User: What does the starting design look like, and how does it sit on its target, the HTH-type transcriptional regulator LrpA1?

Target: MSTESTEERILAALEEDAQASYAAIAERADVSKPTVRKYIDQLESDGVIVGYSADVDPKKLSGQSIAMVGIDVASEQYVEATRTLQELDSVQALYSSSGDHMLMAEVRAADGDALGDVISDEVLAIDGVTAAHPSFLQERLK

Starting minibinder: MVMKVRALLDEAEELMKQVTDPDDKREQDTWYRVFKNLRRDFKMLIKRDPALGEMKMKQLKGMVESLIKFIRELIAAQN

Folding the sequences together gives this model.
């Protein structure tokens, strides 16, 4: 017996094809189109759907660069710095992490020079950020 | 330092229960998940390596203090 909720079926359809029409999602999830709209609105409002993005190959992305950035923060400013990072449009994703850095960010900019400027002028400029350790994404291998 | 961080984690948890404004609950829920990871990190630090743990315990203390400050601001805004 399936334990998938309507919510889970809708999310699965979106994970398969984020560009699927509400009608296509409704068919895959076995619900009405108005139900799909209602659930997606609720999932977005609740933050279960945090956003939508294209999967891109950095080498094929003319004029854009992506870096994964480890961010070190003075620990007493951790929450304030995190909330400021959450507000940057150039930060596509932000995670708390338990490895070498307290935060890991996906940063996107128009090119490598712009990416460096974001890191130096926006990330490192945040009160409490003590270091940024970028890994520039080059070839997408999977 | 272990006793201090444990007390701060306990304080943070109690303070989060006082965030009742629906407008703040979504953000509080996010930071509650971060808090649970900080408590897990604390538990792992006290089990593994005292020498390695000193610097990371100090870091953890600051992170928990930062969280307490934020949650107190949320509580203050409710009044």
């Amino acid at each position: 017996m399936s334990t998938e909720s309507t919510e889970e079926r809708i999310l699965a359809a979106l994970e398969e094809d984020a560009q699927a029409s509400y009608a296509a999602i409704a068919e895959r999830a076995d619900v009405s189109k108005p139900t799909v709209r209602k659930y997606i609105d609720q999932l977005e409002s609740d933050g279960v759907i945090v956003g939508y993005s294209a999967d891109v190959d950095p080498k094929k992305l003319s004029g854009q660069s992506i870096a994964m950035v480890g961010i070190d923060v003075a620990s007493e400013q951790y929450v304030e710095a995190t909330r400021t990072l959450q507000e940057l449009d150039s930060v596509q994703a932000l995670y708390s992490s338990s490895g070498d850095h307290m935060l890991m960010a996906e940063v996107r900019a128009a090119d490598g020079d712009a990416l460096g400027d974001v890191i130096s002028d926006e990330v490192l400029a945040i009160d409490g950020v003590t270091a940024a350790h970028p890994s520039f994404l080059q070839e997408r291998l999977k | 330092m272990v006793m201090k961080v444990r007390a701060l984690l306990d304080e943070a948890e109690e303070l989060m229960k006082q965030v009742t404004d629906p407008d703040d609950k979504r953000e509080q829920d996010t930071w509650y998940r971060v808090f649970k990871n900080l408590r897990r990190d604390f538990k792992m630090l006290i089990k593994r390596d005292p020498a390695l743990g000193e610097m990371k315990m100090k870091q953890l203390k600051g992170m928990v203090e930062s969280l307490i400050k934020f949650i107190r601001e949320l509580i203050a805004a409710q009044n």

Model: The 79-residue binder engages through helices 2 and 3. Its W31, L67 and F70 gather around target V79, and E27 forms a salt bridge with R83 on the same target helix. Binder M63 lies against S75, Y78 and M102, Q59 also touches M102, and S66 hydrogen-bonds to the backbone of Y78 and V79. Binder R26 reaches S45 and D46. Every structure and binding verdict here comes from computation, with nothing measured.

User: With that as the reference, what does G62E+M63L+S66E do?

Model: Predicted affinity is far lower, and the mutant has no reliable placement. Binder G62 and S66 both sit by target E76, so glutamates there may be repelled. The backbone hydrogen bonds of S66 are also at risk.

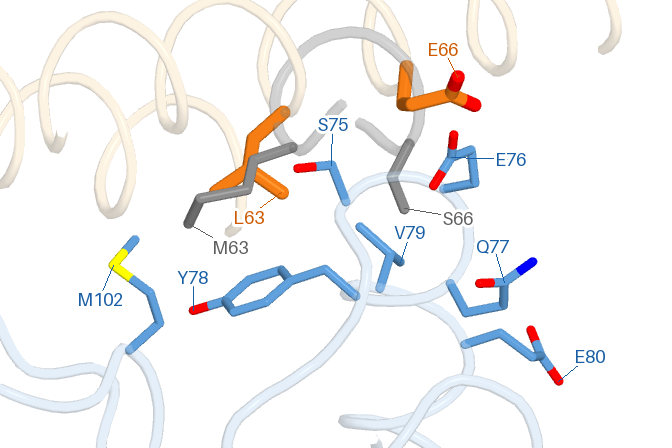
S66E and M63L near target E76, Y78, V79 and M102, with old side chains gray, new ones orange and target residues blue. Dashes in these pictures mark polar contacts in a single prediction; the text counts only contacts that most of the models share.

User: And Q59N+L67N+F70L?

Model: It is predicted to bind much worse, with no dependable pose. Binder L67 and F70 cover target V79, and a polar asparagine and a smaller leucine plausibly cover it poorly. N59 also has less reach toward target M102.

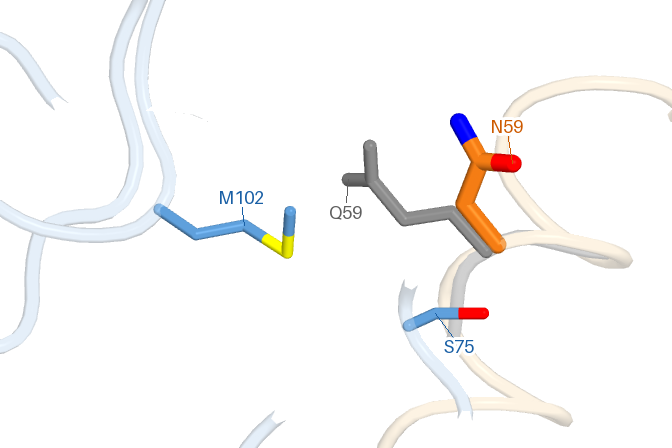
Q59N overlaid on the reference pose, with target S75 and M102.

User: What about E27K+M63I+S66H?

Model: Computed binding goes down sharply, and the docking is uncertain. E27K turns the salt-bridge partner of target R83 into a like charge. Branched isoleucine and bulky histidine may also fit badly around target Y78.

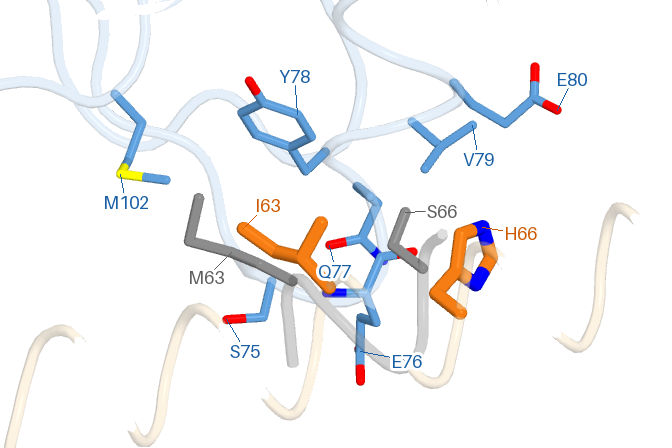
S66H and M63I beside target S75 through E80 and M102.

User: How does E27A+M63Q+F70I fare?

Model: This mutant underperforms badly in silico and finds no convincing pose. Alanine cannot pair with target R83, isoleucine takes away the ring lying on V79 and R83, and glutamine brings polarity between Y78 and M102. Any of these could be responsible.

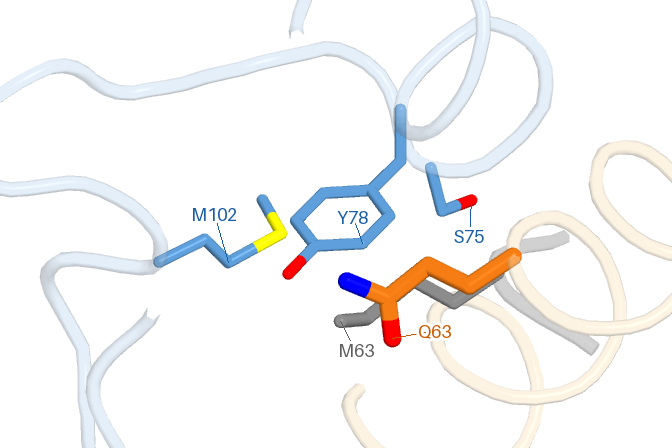
M63Q with target S75, Y78 and M102.

User: What happens with W31F+E65R?

Model: The modelled interface improves, and this becomes the reference. Binder F31 keeps the tryptophan's contacts with target V79, T82 and R83 and adds Y78. Where E65 had no lasting contact, R65 forms a salt bridge with target E76. Binder F35 now meets Y78 and V79, although S66 loses Y78 and L67 eases off V79. The smaller ring may let helix 2 settle better, but the new charge pair could matter as much.

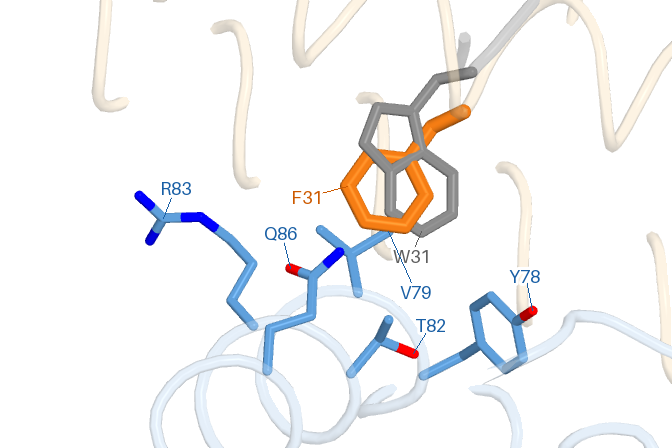
W31F among target Y78, V79, T82, R83 and Q86.

User: What does K56L+L67R do from there?

Model: Predicted affinity falls steeply, and no pose is trustworthy. Leucine cannot replace the hydrogen bond from binder K56 to the backbone of target G99. Arginine at 67 puts a charge beside hydrophobic target V79, probably a poor match.

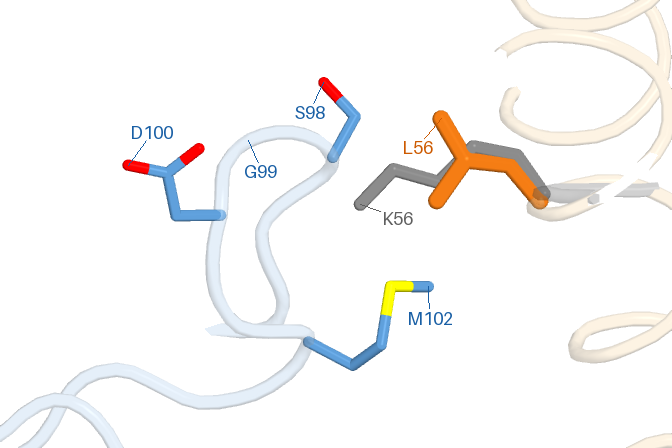
K56L superimposed on the reference pose, by target S98, G99, D100 and M102.

User: And F42I+K56R+Q59R?

Model: Computed binding is about the same, so the reference stays. Binder R56 keeps the G99 hydrogen bond, adds one to the S98 backbone and forms a salt bridge with target D100. R59 touches M102 as glutamine does. However, I42 gives up the phenylalanine's contacts with S98 and M102, and binder L38 loses M102. Polar gains and packing losses may cancel.

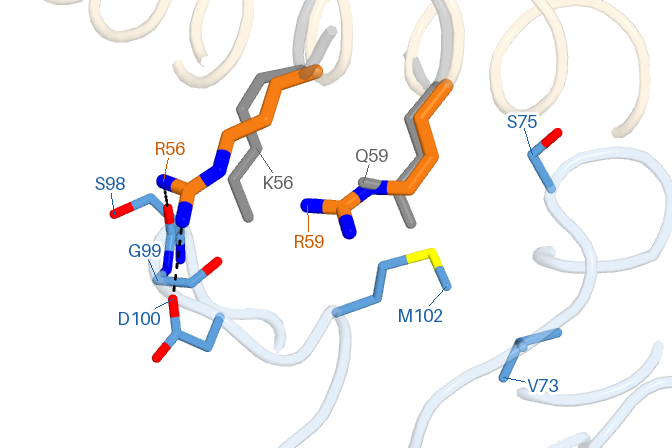
K56R and Q59R near target S75, S98, G99, D100 and M102.

User: What about K56E+R65L?

Model: The modelled interface deteriorates greatly and the binder shifts. Neither new residue holds the target, so the G99 hydrogen bond and E76 salt bridge both go. Binder F31 and F35 slip off Y78, and new contacts, including binder N37 with S96, do not compensate. Removing positive charges near target D100 and E76 is a likely cause.

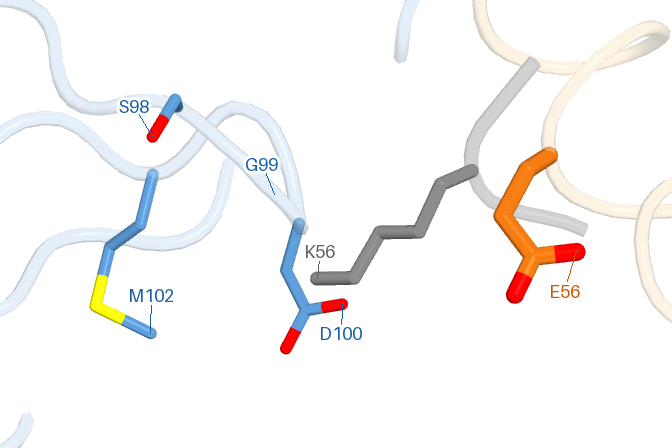
K56E beside target S98, G99, D100 and M102.

User: How does F35L+F42M compare?

Model: It performs on a par with the reference in silico and is not kept. Binder L35 retains target Y78 but not V79, M42 lets go of S98 and M102, and L38 again loses M102. These contacts appear dispensable in this setting.

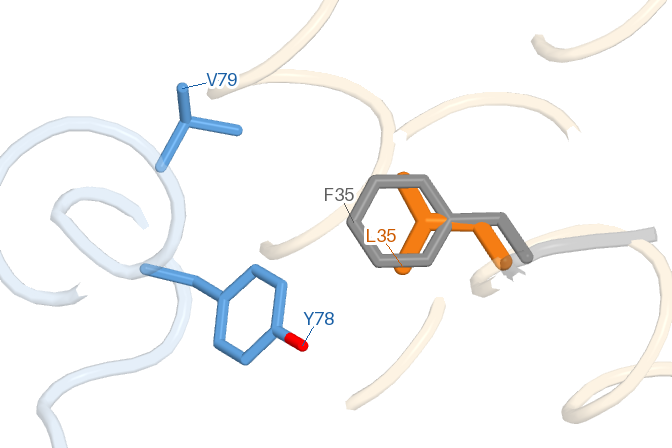
F35L with target Y78 and V79.

User: And V34L+F70M?

Model: That pair is predicted to bind far worse. Binder residue 34 moves from target S96 to V79, while M70 keeps V79 and R83 and adds E80. Binder S66 and L67 gain contacts, but F31 loses Y78 and T82, and F35 loses Y78. The larger leucine may disturb how helix 2 sits, though losing the ring at 70 could also contribute.

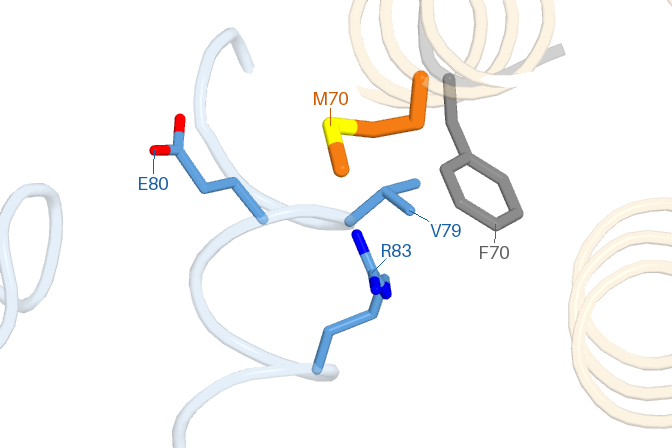
F70M against target V79, E80 and R83.

User: What does L38H+M63W give?

Model: Predicted affinity is lower. Binder H38 hydrogen-bonds to target S96 and touches S97 and S98, but leaves M102. W63 keeps the methionine's partners and adds a backbone hydrogen bond with S75. The contacts alone do not explain the decline.

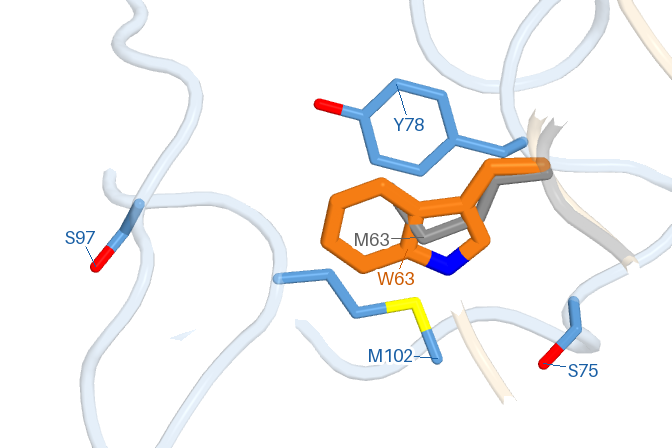
M63W among target S75, Y78, S97 and M102.

User: What about R26L+F31Y+G62R?

Model: Computed binding drops heavily, leaving the placement unresolved. Binder R26 has no stable contact to lose in this reference. Tyrosine adds a hydroxyl to the ring nestled against target Y78 and V79, and arginine adds bulk where G62 skims S75 and E76. Either may crowd the interface.

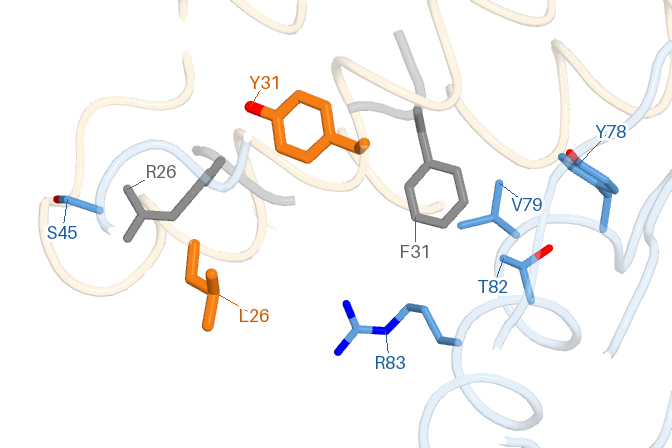
F31Y and R26L with target S45, Y78, V79, T82 and R83.

User: And L38Q+R65K+S66Y?

Model: It underperforms by a wide margin in silico, without a credible pose. Tyrosine may be too large for the serine's place against the target V79 backbone. Glutamine also removes a hydrophobic partner of target M102, while lysine at least preserves the charge facing E76.

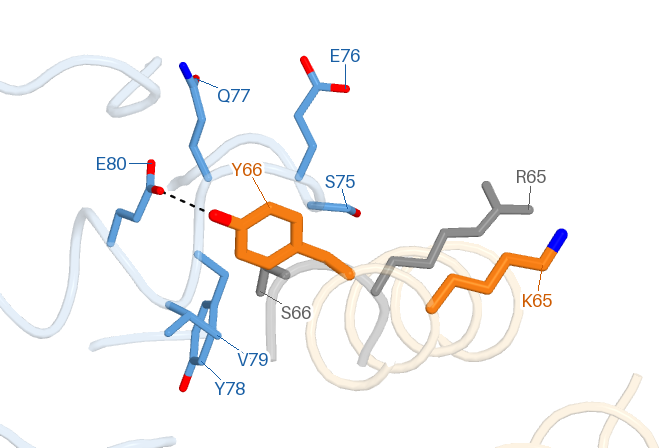
S66Y and R65K along target S75 through E80.

User: How does V34S+S66N+L67F fare?

Model: Computed binding goes up, making this the reference. Binder S34 hydrogen-bonds to target S96, which valine only touches. N66 extends the serine's backbone bonding from V79 to E76 and Y78, and also bonds to E80. An amide suits this spot, since the start of a helix exposes backbone groups. F67 rests on V79, which leucine only grazes. Binder D41 gains a hydrogen bond to S98 and K56 one to the D100 backbone, while F35 loses V79, L38 loses M102 and R65 stops packing against E76. The three mutations share the credit.

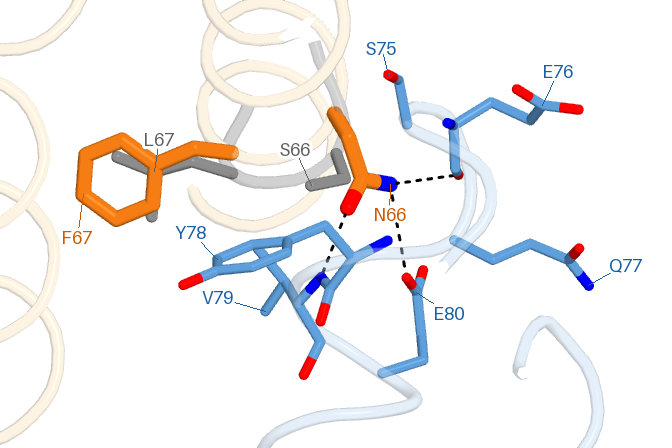
S66N and L67F beside target S75 through E80.

User: What happens with G62S+N66K?

Model: The modelled interface deteriorates severely. Binder K66 only brushes target E76 and E80, the asparagine's hydrogen bonds vanish, and F67 comes off V79. S62 makes little contact, much like glycine. This suggests that backbone bonding matters more at 66 than a charge complementary to the nearby acids.

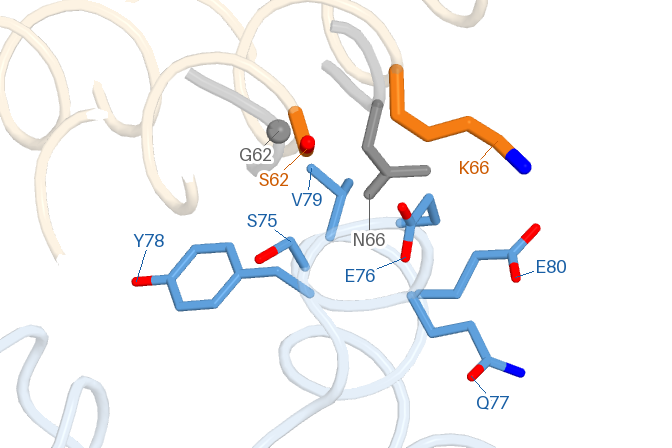
N66K and G62S near target S75 through E80.

User: And L52K+L74N?

Model: This mutant outperforms the reference in silico and replaces it. Binder K52 forms a salt bridge with target D100, where leucine has no lasting contact. K56 now also lies against D100, though F31 loses R83. Residue 74 stays off the target in both forms, so the salt bridge is the likelier, though unproven, explanation.

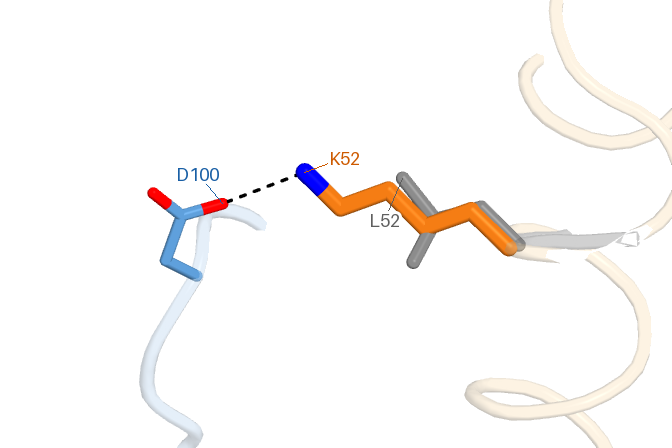
L52K with target D100.

User: What does M63I+N66R+F70E do?

Model: Predicted affinity is much lower, with no reliable docking. Arginine probably cannot reproduce the backbone bonds of binder N66, glutamate replaces the ring on target V79 with a charge close to E80, and isoleucine reshapes the contact with Y78 and M102.

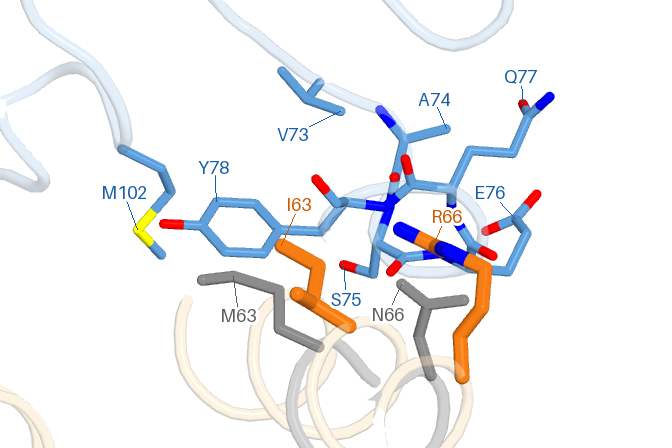
N66R and M63I laid over the reference pose, with target S75, E76, Q77, Y78 and M102.

User: Which design comes out best overall?

Model: The one carrying W31F+V34S+L52K+E65R+S66N+L67F+L74N. It has a confidently modelled interface and is predicted to bind far better than the start.

Its sequence: MVMKVRALLDEAEELMKQVTDPDDKREQDTFYRSFKNLRRDFKMLIKRDPAKGEMKMKQLKGMVRNFIKFIRENIAAQN

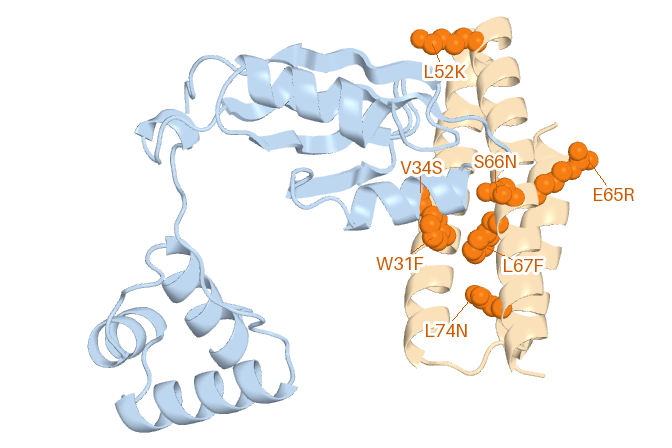
The whole final complex, with the target pale blue, the binder pale orange and side chains that differ from the start as orange spheres.

User: So what does this target want from a binder?

Model: The predictions favor hydrophobic cover over target Y78, V79 and M102, supplied by binder F31, M63, F67 and F70, with more latitude at 35 and 42. Beside that patch they favor a compact hydrogen-bonding residue at 66, with asparagine reaching the backbone of target E76, Y78 and V79.

Around the edge, they favor polar partners for the target's serines, binder S34 for S96 and D41 for S98, and matched charges: E27 for target R83, and positive residues at 52 and 56 for the G99 and D100 loop. Binder R65 arrives with a salt bridge to E76, but that contact is absent from the final model.

The things to avoid are bulky or charged residues at 66, polar ones at 67, and loss of the positive charge at 56. Every mutant replacing G62, M63 or F70 is also predicted to bind worse. Because mutations always come in groups, these preferences are inferences about each position.